# Designing a nanobody against a peptidoglycan binding-like domain

A tyrosine on a strand near the target's amino terminus is the landmark of this site, offering both an aromatic ring and hydrogen-bonding groups. The target is a peptidoglycan binding-like domain-containing protein from Streptomyces, and the binder is a nanobody (VHH), numbered sequentially along its chain. All structures here are computed, and each verdict on binding is a prediction from a modelled interface, with nothing measured.

Target sequence: MNPCDDYAAVETAAGTVWLPVCSGTDTTCELRWEHQGPEHKSPAALALQVSLNQCYNQGLTEDGYFGPVTEAALKRVQAQIGAFVDGVYGPFTRDAMLHAGTWGDERIRYNGPGGT

Starting nanobody: QVQLVESGGGLVQAGGSLRLSCAASGRTSSIVEVGWFRQAPGKERESVAAITRRTGRTHYADSVKGRFTISRDNSKNTVYLQMNSLKPEDTAVYYCAAIDARGSGPRLGYQYWGQGTQVTVSS

Predicted structure:
């Protein structure tokens, strides 16, 4: 699976959301600490941090660095939403969690590329 | 790479109507959402309404719900804001703005902005 390396605004039936992506606008990617390195800022990690904060009150610094604090927050959210608790953002966690919308403080579920 | 041009502003009496247009040109195929914003003298710029390009889903600020309607004509790359029952407090410069799919990102808002069009509502 390709690493998420960027973000995009993605239109869903419920509204527009900011999602981690790869290869332009492909939402089928994964994000984990080992891909980012401690010194590399990632637009994909930024989008994840914003969603974790806005939708799940994780209190992260929104700096784009996927490190141990962000991984721990993702694990807490995975446990809360019933996903596999591995600290890895992938398609299953993507579809199980809410994401930050582009309007106000919206929290919107993305149900995959073919979702309704 | 995307240019937005507003039109339709002007002077109108309270209770009147205006229709604003936002014409997009350039590399418009990646635009996912267009919004209207306004800034009155001495106030911060505020969001007014937004519409998604593909599905046409709309959002409105509470202060304009029931009075303003946003719509789109994708064949013309144009978004409209119909403003009815105008009040003096609607007086502002109105801007259209667009989110590109590859935009500036979460929390950073809209990437492309028009020049603004003045709307003045007299009592």
């Amino acid at each position: 699976m390709n690493p998420c390396d960027d973000y995009a605004a993605v239109e869903t039936a419920a509204g527009t959301v900011w999602l981690p992506v790869c290869s332009g606008t492909d939402t089928t990617c994964e994000l984990r600490w080992e891909h980012q390195g401690p010194e590399h800022k990632s637009p994909a990690a930024l989008a994840l941090q914003v969603s974790l904060n806005q939708c799940y009150n994780q209190g992260l610094t929104e700096d784009g660095y996927f490190g141990p604090v962000t991984e721990a927050a993702l694990k807490r959210v995975q446990a809360q939403i019933g996903a596999f608790v591995d600290g890895v953002y992938g398609p299953f966690t993507r579809d199980a969690m809410l994401h930050a919308g582009t309007w106000g403080d919206e929290r919107i579920r993305y149900n995959g590329p073919g979702g309704t | 790479q995307v240019q937005l041009v507003e039109s339709g502003g002007g002077l109108v009496q309270a209770g009147g109507s205006l229709r604003l247009s936002c014409a997009a040109s350039g590399r418009t195929s990646s635009i996912v959402e267009v919004g209207w914003f306004r800034q009155a003298p001495g106030k911060e710029r505020e969001s007014v309404a937004a519409i998604t390009r593909r599905t046409g889903r709309t959002h409105y600020a509470d202060s304009v719900k029931g009075r303003f309607t946003i719509s789109r004509d994708n064949s013309k790359n144009t978004v409209y804001l119909q403003m009815n029952s105008l009040k003096p407090e609607d007086t502002a410069v109105y801007y259209c703005a667009a989110i590109d799919a590859r935009g500036s990102g979460p929390r950073l808002g809209y990437q492309y902005w028009g020049q603004g069009t003045q709307v003045t509502v007299s009592s």

In the starting model, the binder's CDR3 runs along target Y7 and A9, with binder I99 and P106 both against target W18. CDR2 hydrogen-bonds to target E11, while binder S47, A50 and H59 meet target W103. Every mutation below is in the binder, and each variant is built on and compared with the incumbent, the best design so far.

## V32->I/T55->K/I99->S

This variant comes out far behind in the prediction. It cannot be placed reliably on the target, so its new contacts are unknown. Before mutation, V32 in CDR1 only grazes the target, T55 in CDR2 hydrogen-bonds to target E11, and I99 in CDR3 rests against target W18 and T102. Serine would give up that nonpolar cover, a plausible cost, but the mutations cannot be judged separately.

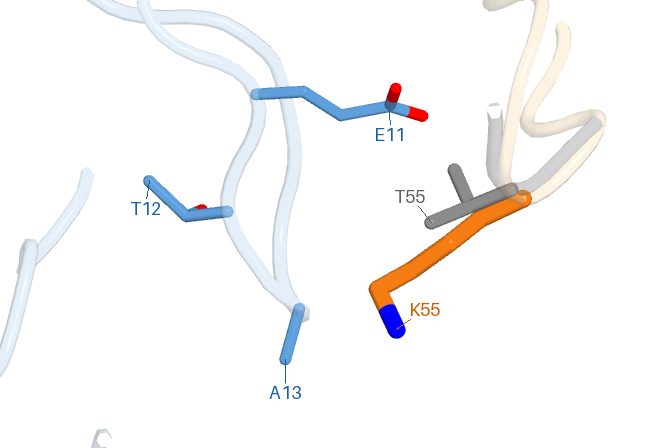
T55->K is shown with target E11, T12 and A13, with the old side chain gray, the new one orange and target residues blue. Throughout, dashed lines are the polar contacts of just the one model drawn; the text goes by what most predictions agree on, which may be fewer bonds.

## T52->H/H59->W/A101->M

These mutations are predicted to impair binding severely, and the model settles on no dependable arrangement. In the incumbent, T52 hydrogen-bonds to target E11, H59 meets target W103 and E106, and A101 pairs its backbone with target A9. All the replacements are larger, so crowding is a reasonable guess.

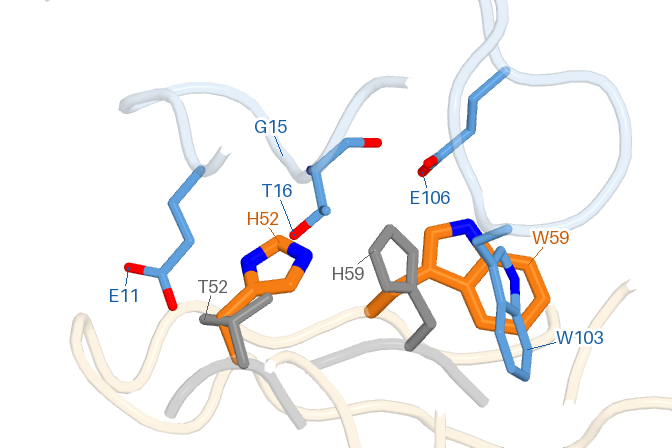
H59->W and T52->H appear with target E11, G15, T16, W103 and E106.

## E33->S/H59->F/R107->E

The variant draws level with the incumbent in the prediction and is not kept. Serine at 33 loses the hydrogen bonds to target T16 and T102. F59 still lies against target W103 but cannot hydrogen-bond to target E106. Reversing the charge at 107 removes a salt bridge to target E62.

Meanwhile, CDR3 rearranges: the backbones of G103 and E107 bond to target Y7, and L108 replaces P106 against target Y7 and W18. These gains may offset the losses.

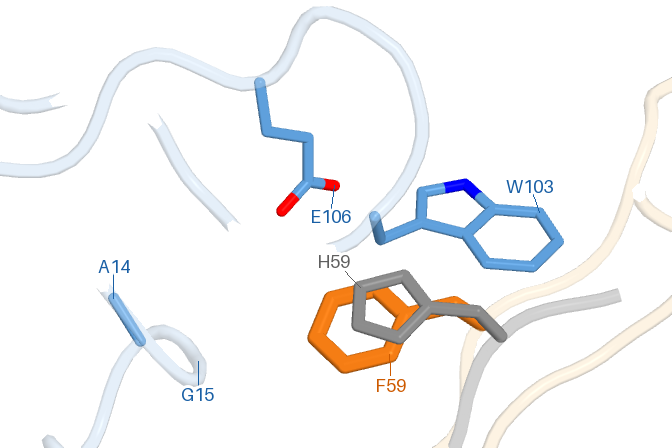
H59->F is drawn beside target A14, G15, W103 and E106.

## V32->F/R57->F/Q111->K

By the score, this variant is inferior, and its placement is too uncertain to read. Of the original residues, only R57 in CDR2 has a firm contact, hydrogen-bonding to the backbone of target A14. Phenylalanine has no side-chain donor for that role, though the other mutations may also contribute.

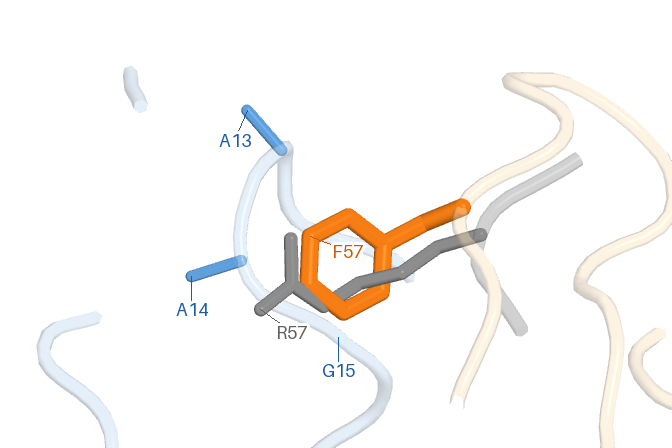
R57->F is shown with target A13, A14 and G15.

## G103->F

This single mutation is predicted to impair binding, and no reliable model of the complex emerges. G103 in CDR3 only brushes target Y7, so lost contacts explain little. Glycine permits backbone angles that other residues disfavor, and the loop may need that freedom.

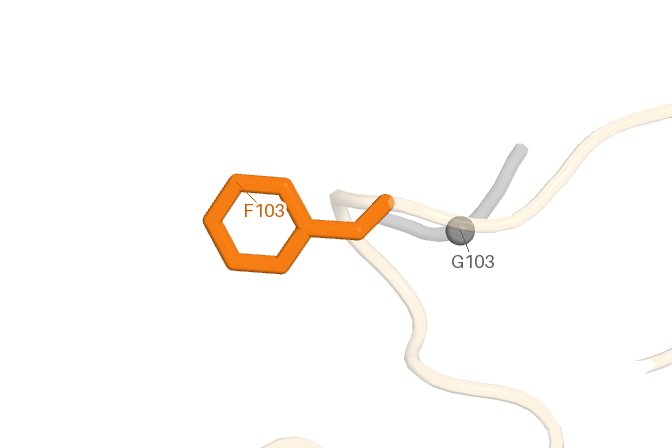
G103->F is shown with no target residue near enough to draw.

## T52->S/G56->P/S104->V

The combination comes out ahead in the prediction and becomes the incumbent. S52 keeps the hydrogen bond to target E11, V104 keeps the backbone bond to target Y7, and P56 makes no lasting contact. Around target E11, binder T55 loses its hydrogen bonds, while V32, R53 and R54 gain contacts.

Proline restricts the backbone and valine favors extended conformations, so the benefit may lie in loop shape. No single mutation can take the credit.

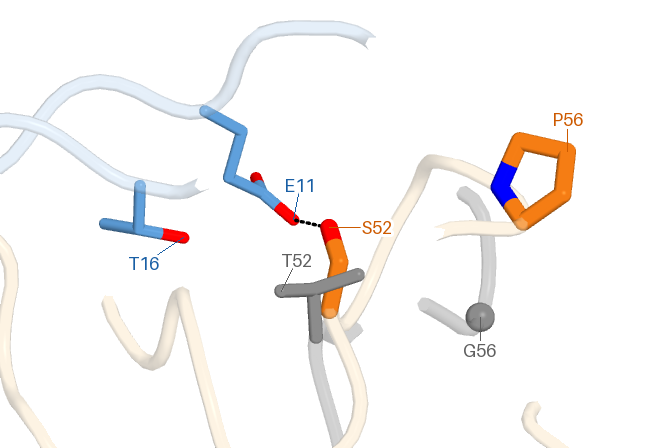
T52->S and G56->P appear with target E11 and T16.

## P106->M

Methionine at 106 is superior by the score and is carried forward. The proline sits against target Y7, W18, A47 and V50, whereas methionine reaches a different patch, target K41, S42, P43 and L46. Its long, flexible, nonpolar side chain plausibly suits this surface where a loop meets a helix.

In the new incumbent, L108 covers the proline's former patch and G103 pairs with the backbone of target Y7. R57 gains contacts with target T12 and G15, although several contacts with target E11 disappear.

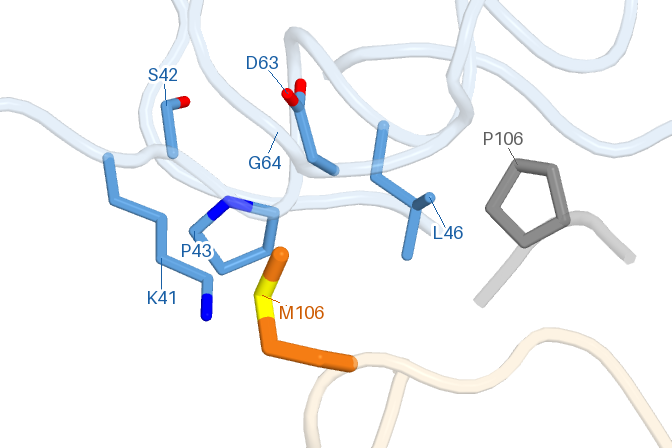
P106->M is shown with the old binder laid onto the new pose, beside target K41, S42, P43, L46, D63 and G64.

## E33->Q/R57->K/L108->N

Predicted binding is essentially unchanged, so the incumbent stays. Q33 hydrogen-bonds to target T16 as well as T102. K57 lies against target A14 but lacks arginine's bond to the backbone of target T12. N108 gives up leucine's whole nonpolar patch, and G103 and V104 lose their bonds to target Y7.

Such losses look costly, but renewed contacts with target E11 and the added bond from Q33 may compensate.

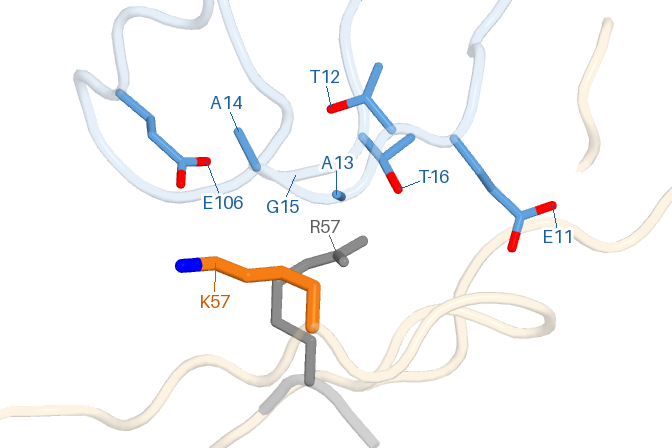
R57->K is drawn with target E11 through T16 and E106.

## M106->I

Isoleucine falls far behind in the prediction. It only skims target K41, P43 and L46, where methionine is well seated, and the neighboring G105 loses its backbone bond to target Y7. Both side chains are hydrophobic, so shape is the likely difference: isoleucine is shorter and branches next to the backbone.

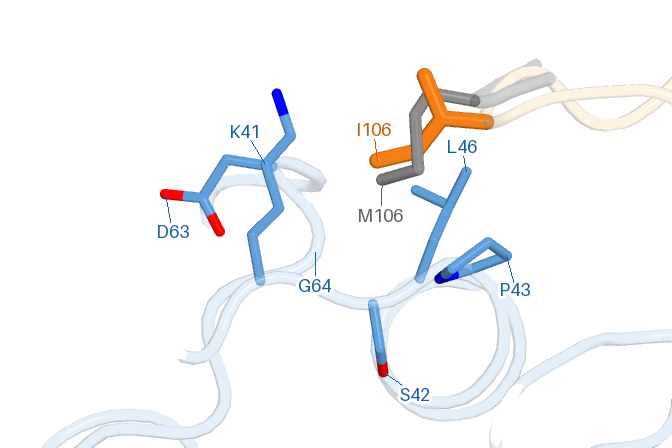
M106->I appears with target K41, S42, P43, L46, D63 and G64.

## V32->R/G103->N

This pair is inferior by the score. R32 merely grazes target E11, forming no salt bridge. N103 hydrogen-bonds to target D6 and Y7, but the glycine's backbone pairing with that tyrosine is gone, as are the bonds from V104 to target Y7 and from R57 to target T12. The result fits a preference for glycine at 103, although R32 may share the cost.

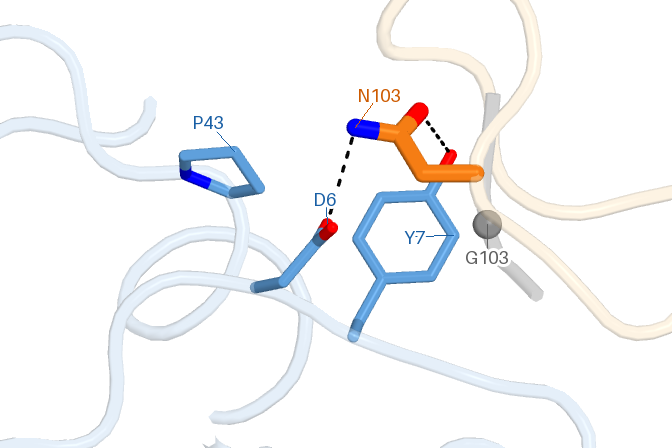
G103->N is shown beside target D6, Y7 and P43.

## I99->L/G105->Y/L108->F

A large impairment of binding is predicted for these CDR3 mutations. L99 keeps target W18 and T102 and adds A9, while F108 covers the same patch as leucine and gains a backbone bond to target Y7. Y105 leans on target P43 but loses the glycine's backbone bond to target Y7. That makes position 105 the main suspect, without proving it responsible.

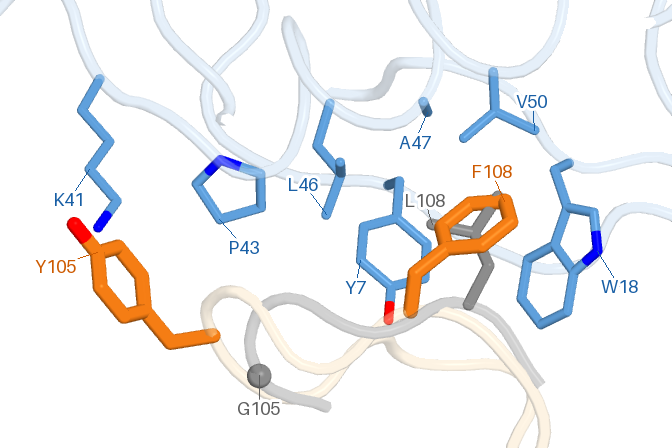
L108->F and G105->Y appear with target Y7, W18, K41, P43, L46, A47 and V50.

## R57->E/G105->Y

The prediction puts this variant far behind, with no trustworthy placement on the target. Glutamate cannot donate the hydrogen bond that R57 gives to the backbone of target T12, and it adds negative charge near an acidic surface. Tyrosine again replaces a glycine bonded to target Y7. Either mutation, or both, could be responsible.

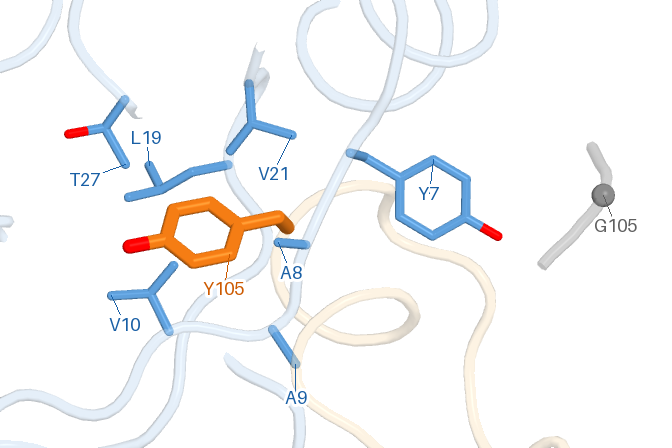
G105->Y is shown with the variant laid onto the earlier design's pose, among target Y7, A8, A9, V10, L19, V21 and T27.

## S52->Y/P56->G/M106->F

By the score, this variant is greatly inferior. Y52 trades serine's bond to target E11 for contacts with target G15, T16 and E106, while R57 loses target T12 and G15. Position 56 remains out of contact, and F106 meets the same residues as methionine. The bulky tyrosine may displace R57, and glycine may loosen CDR2, but the contacts do not explain the size of the drop.

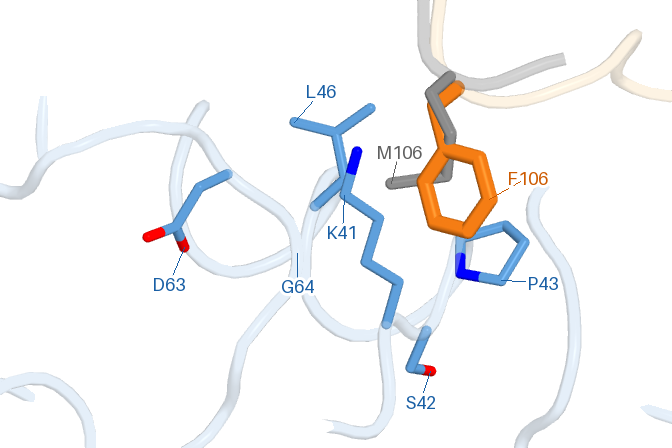
M106->F is drawn with target K41, S42, P43, L46, D63 and G64.

## G105->R

Arginine at 105 is predicted to impair binding. The backbone bond to target Y7 disappears, and the new residue makes only glancing contact with target Y7 and P43. This isolated mutation supports what the tyrosine variants suggest: a large side chain here probably keeps the backbone from its bonding position.

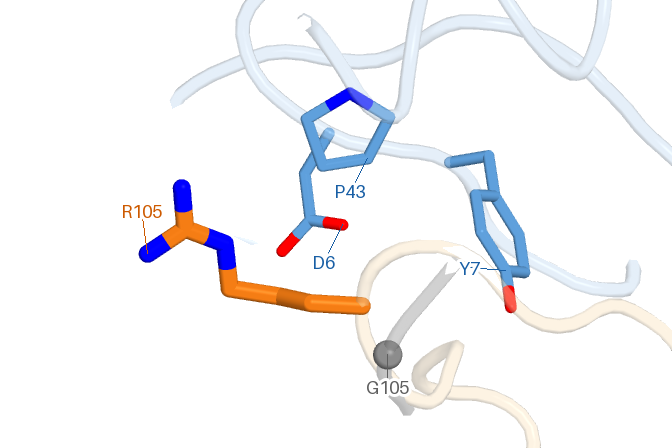
G105->R appears beside target D6, Y7 and P43.

## E33->Q/T55->Y

Together these mutations are predicted to improve binding, and both enter the incumbent. Q33 keeps the hydrogen bond to target T102 and adds one to its backbone, as an amide can donate where a carboxylate cannot. Y55 spreads over target E11, T12 and A13, where threonine has only a faint contact with the glutamate. V32 and R54 also regain target E11. Both changes make chemical sense, but neither is tested alone.

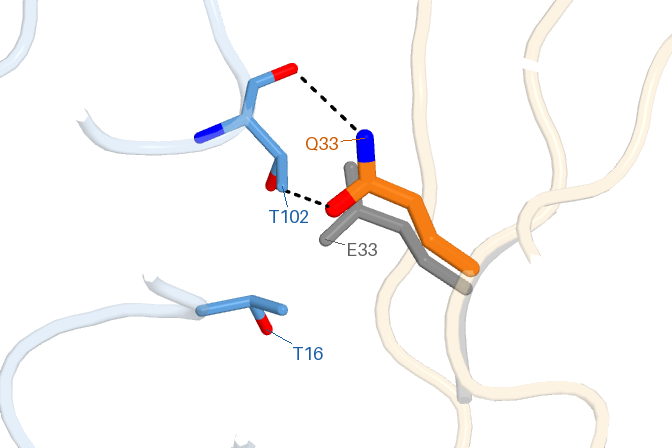
E33->Q is shown with target T16 and T102.

## L108->D

Aspartate comes out far behind in the prediction. Leucine covers target Y7, W18, L46, A47 and V50, whereas D108 makes no persistent contact. M106 shifts onto target Y7 and W18, and G103 and V104 lose their bonds to the tyrosine.

Neutral asparagine also abandons this patch, yet its variant holds level. The extra penalty may come from placing a charge beside a nonpolar surface, or asparagine's companion mutations may mask its cost.

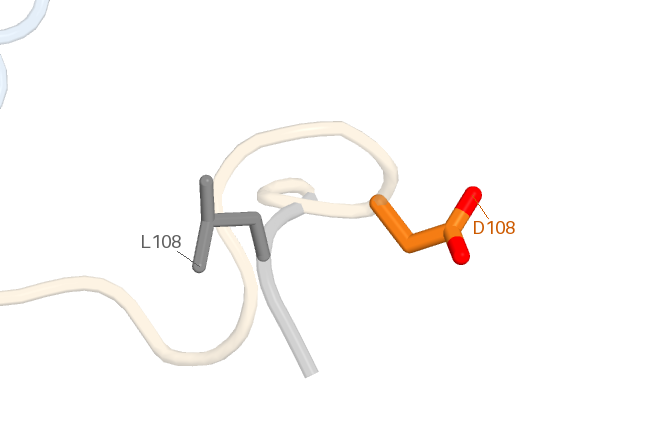
L108->D is shown with the old binder laid onto the new pose and no target residue close enough to draw.

## S52->T

Restoring threonine leaves predicted binding about the same, and serine is retained. Either residue only brushes target E11 and T16. R53 gains a salt bridge to target E11 and Y55 a bond to the backbone of target A13, without a net benefit. In this setting, the extra methyl group seems to matter little.

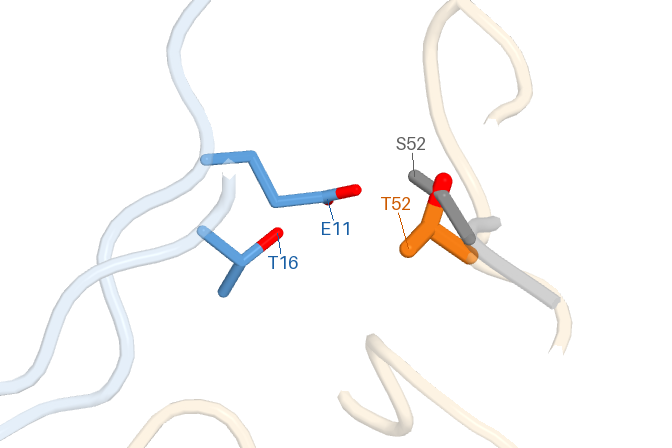
S52->T appears with target E11 and T16.

## The resulting design

The best design carries E33->Q/T52->S/T55->Y/G56->P/S104->V/P106->M. It comes out far ahead of the start in the prediction, and its interface is modelled with confidence.

Final nanobody: QVQLVESGGGLVQAGGSLRLSCAASGRTSSIVQVGWFRQAPGKERESVAAISRRYPRTHYADSVKGRFTISRDNSKNTVYLQMNSLKPEDTAVYYCAAIDARGVGMRLGYQYWGQGTQVTVSS

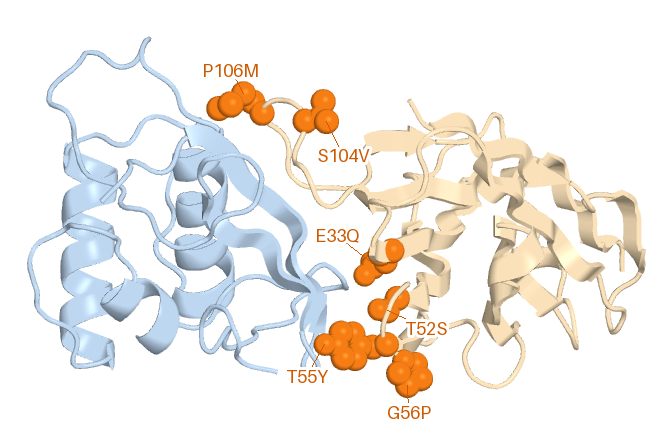
The whole final complex is shown with the target pale blue, the binder pale orange and the side chains that differ from the start as orange spheres.

## What this target wants from a binder

The predictions favor a CDR3 that offers its backbone to the target. Binder A101 pairs with target A9, while G103, V104, G105 and R107 bond to target Y7. Glycine is preferred at 103 and 105, where every variant with a replacement falls behind.

Nonpolar side chains flank these bonds: I99 against target W18 and T102, a long, unbranched M106 against target S42, P43 and L46, and L108 over the patch around target Y7 and W18. Binder S47, A50 and H59 cover target W103.

Elsewhere, the favored design has an amide at 33 for target T102, a small hydroxyl residue at 52, an aromatic ring at 55 over target E11 through A13, proline at 56, and a hydrogen-bond donor at 57 for the target's loop backbone. These preferences are less certain because they rest mostly on combined mutations. The predictions argue most directly against bulk at 103 or 105, isoleucine at 106 and aspartate at 108.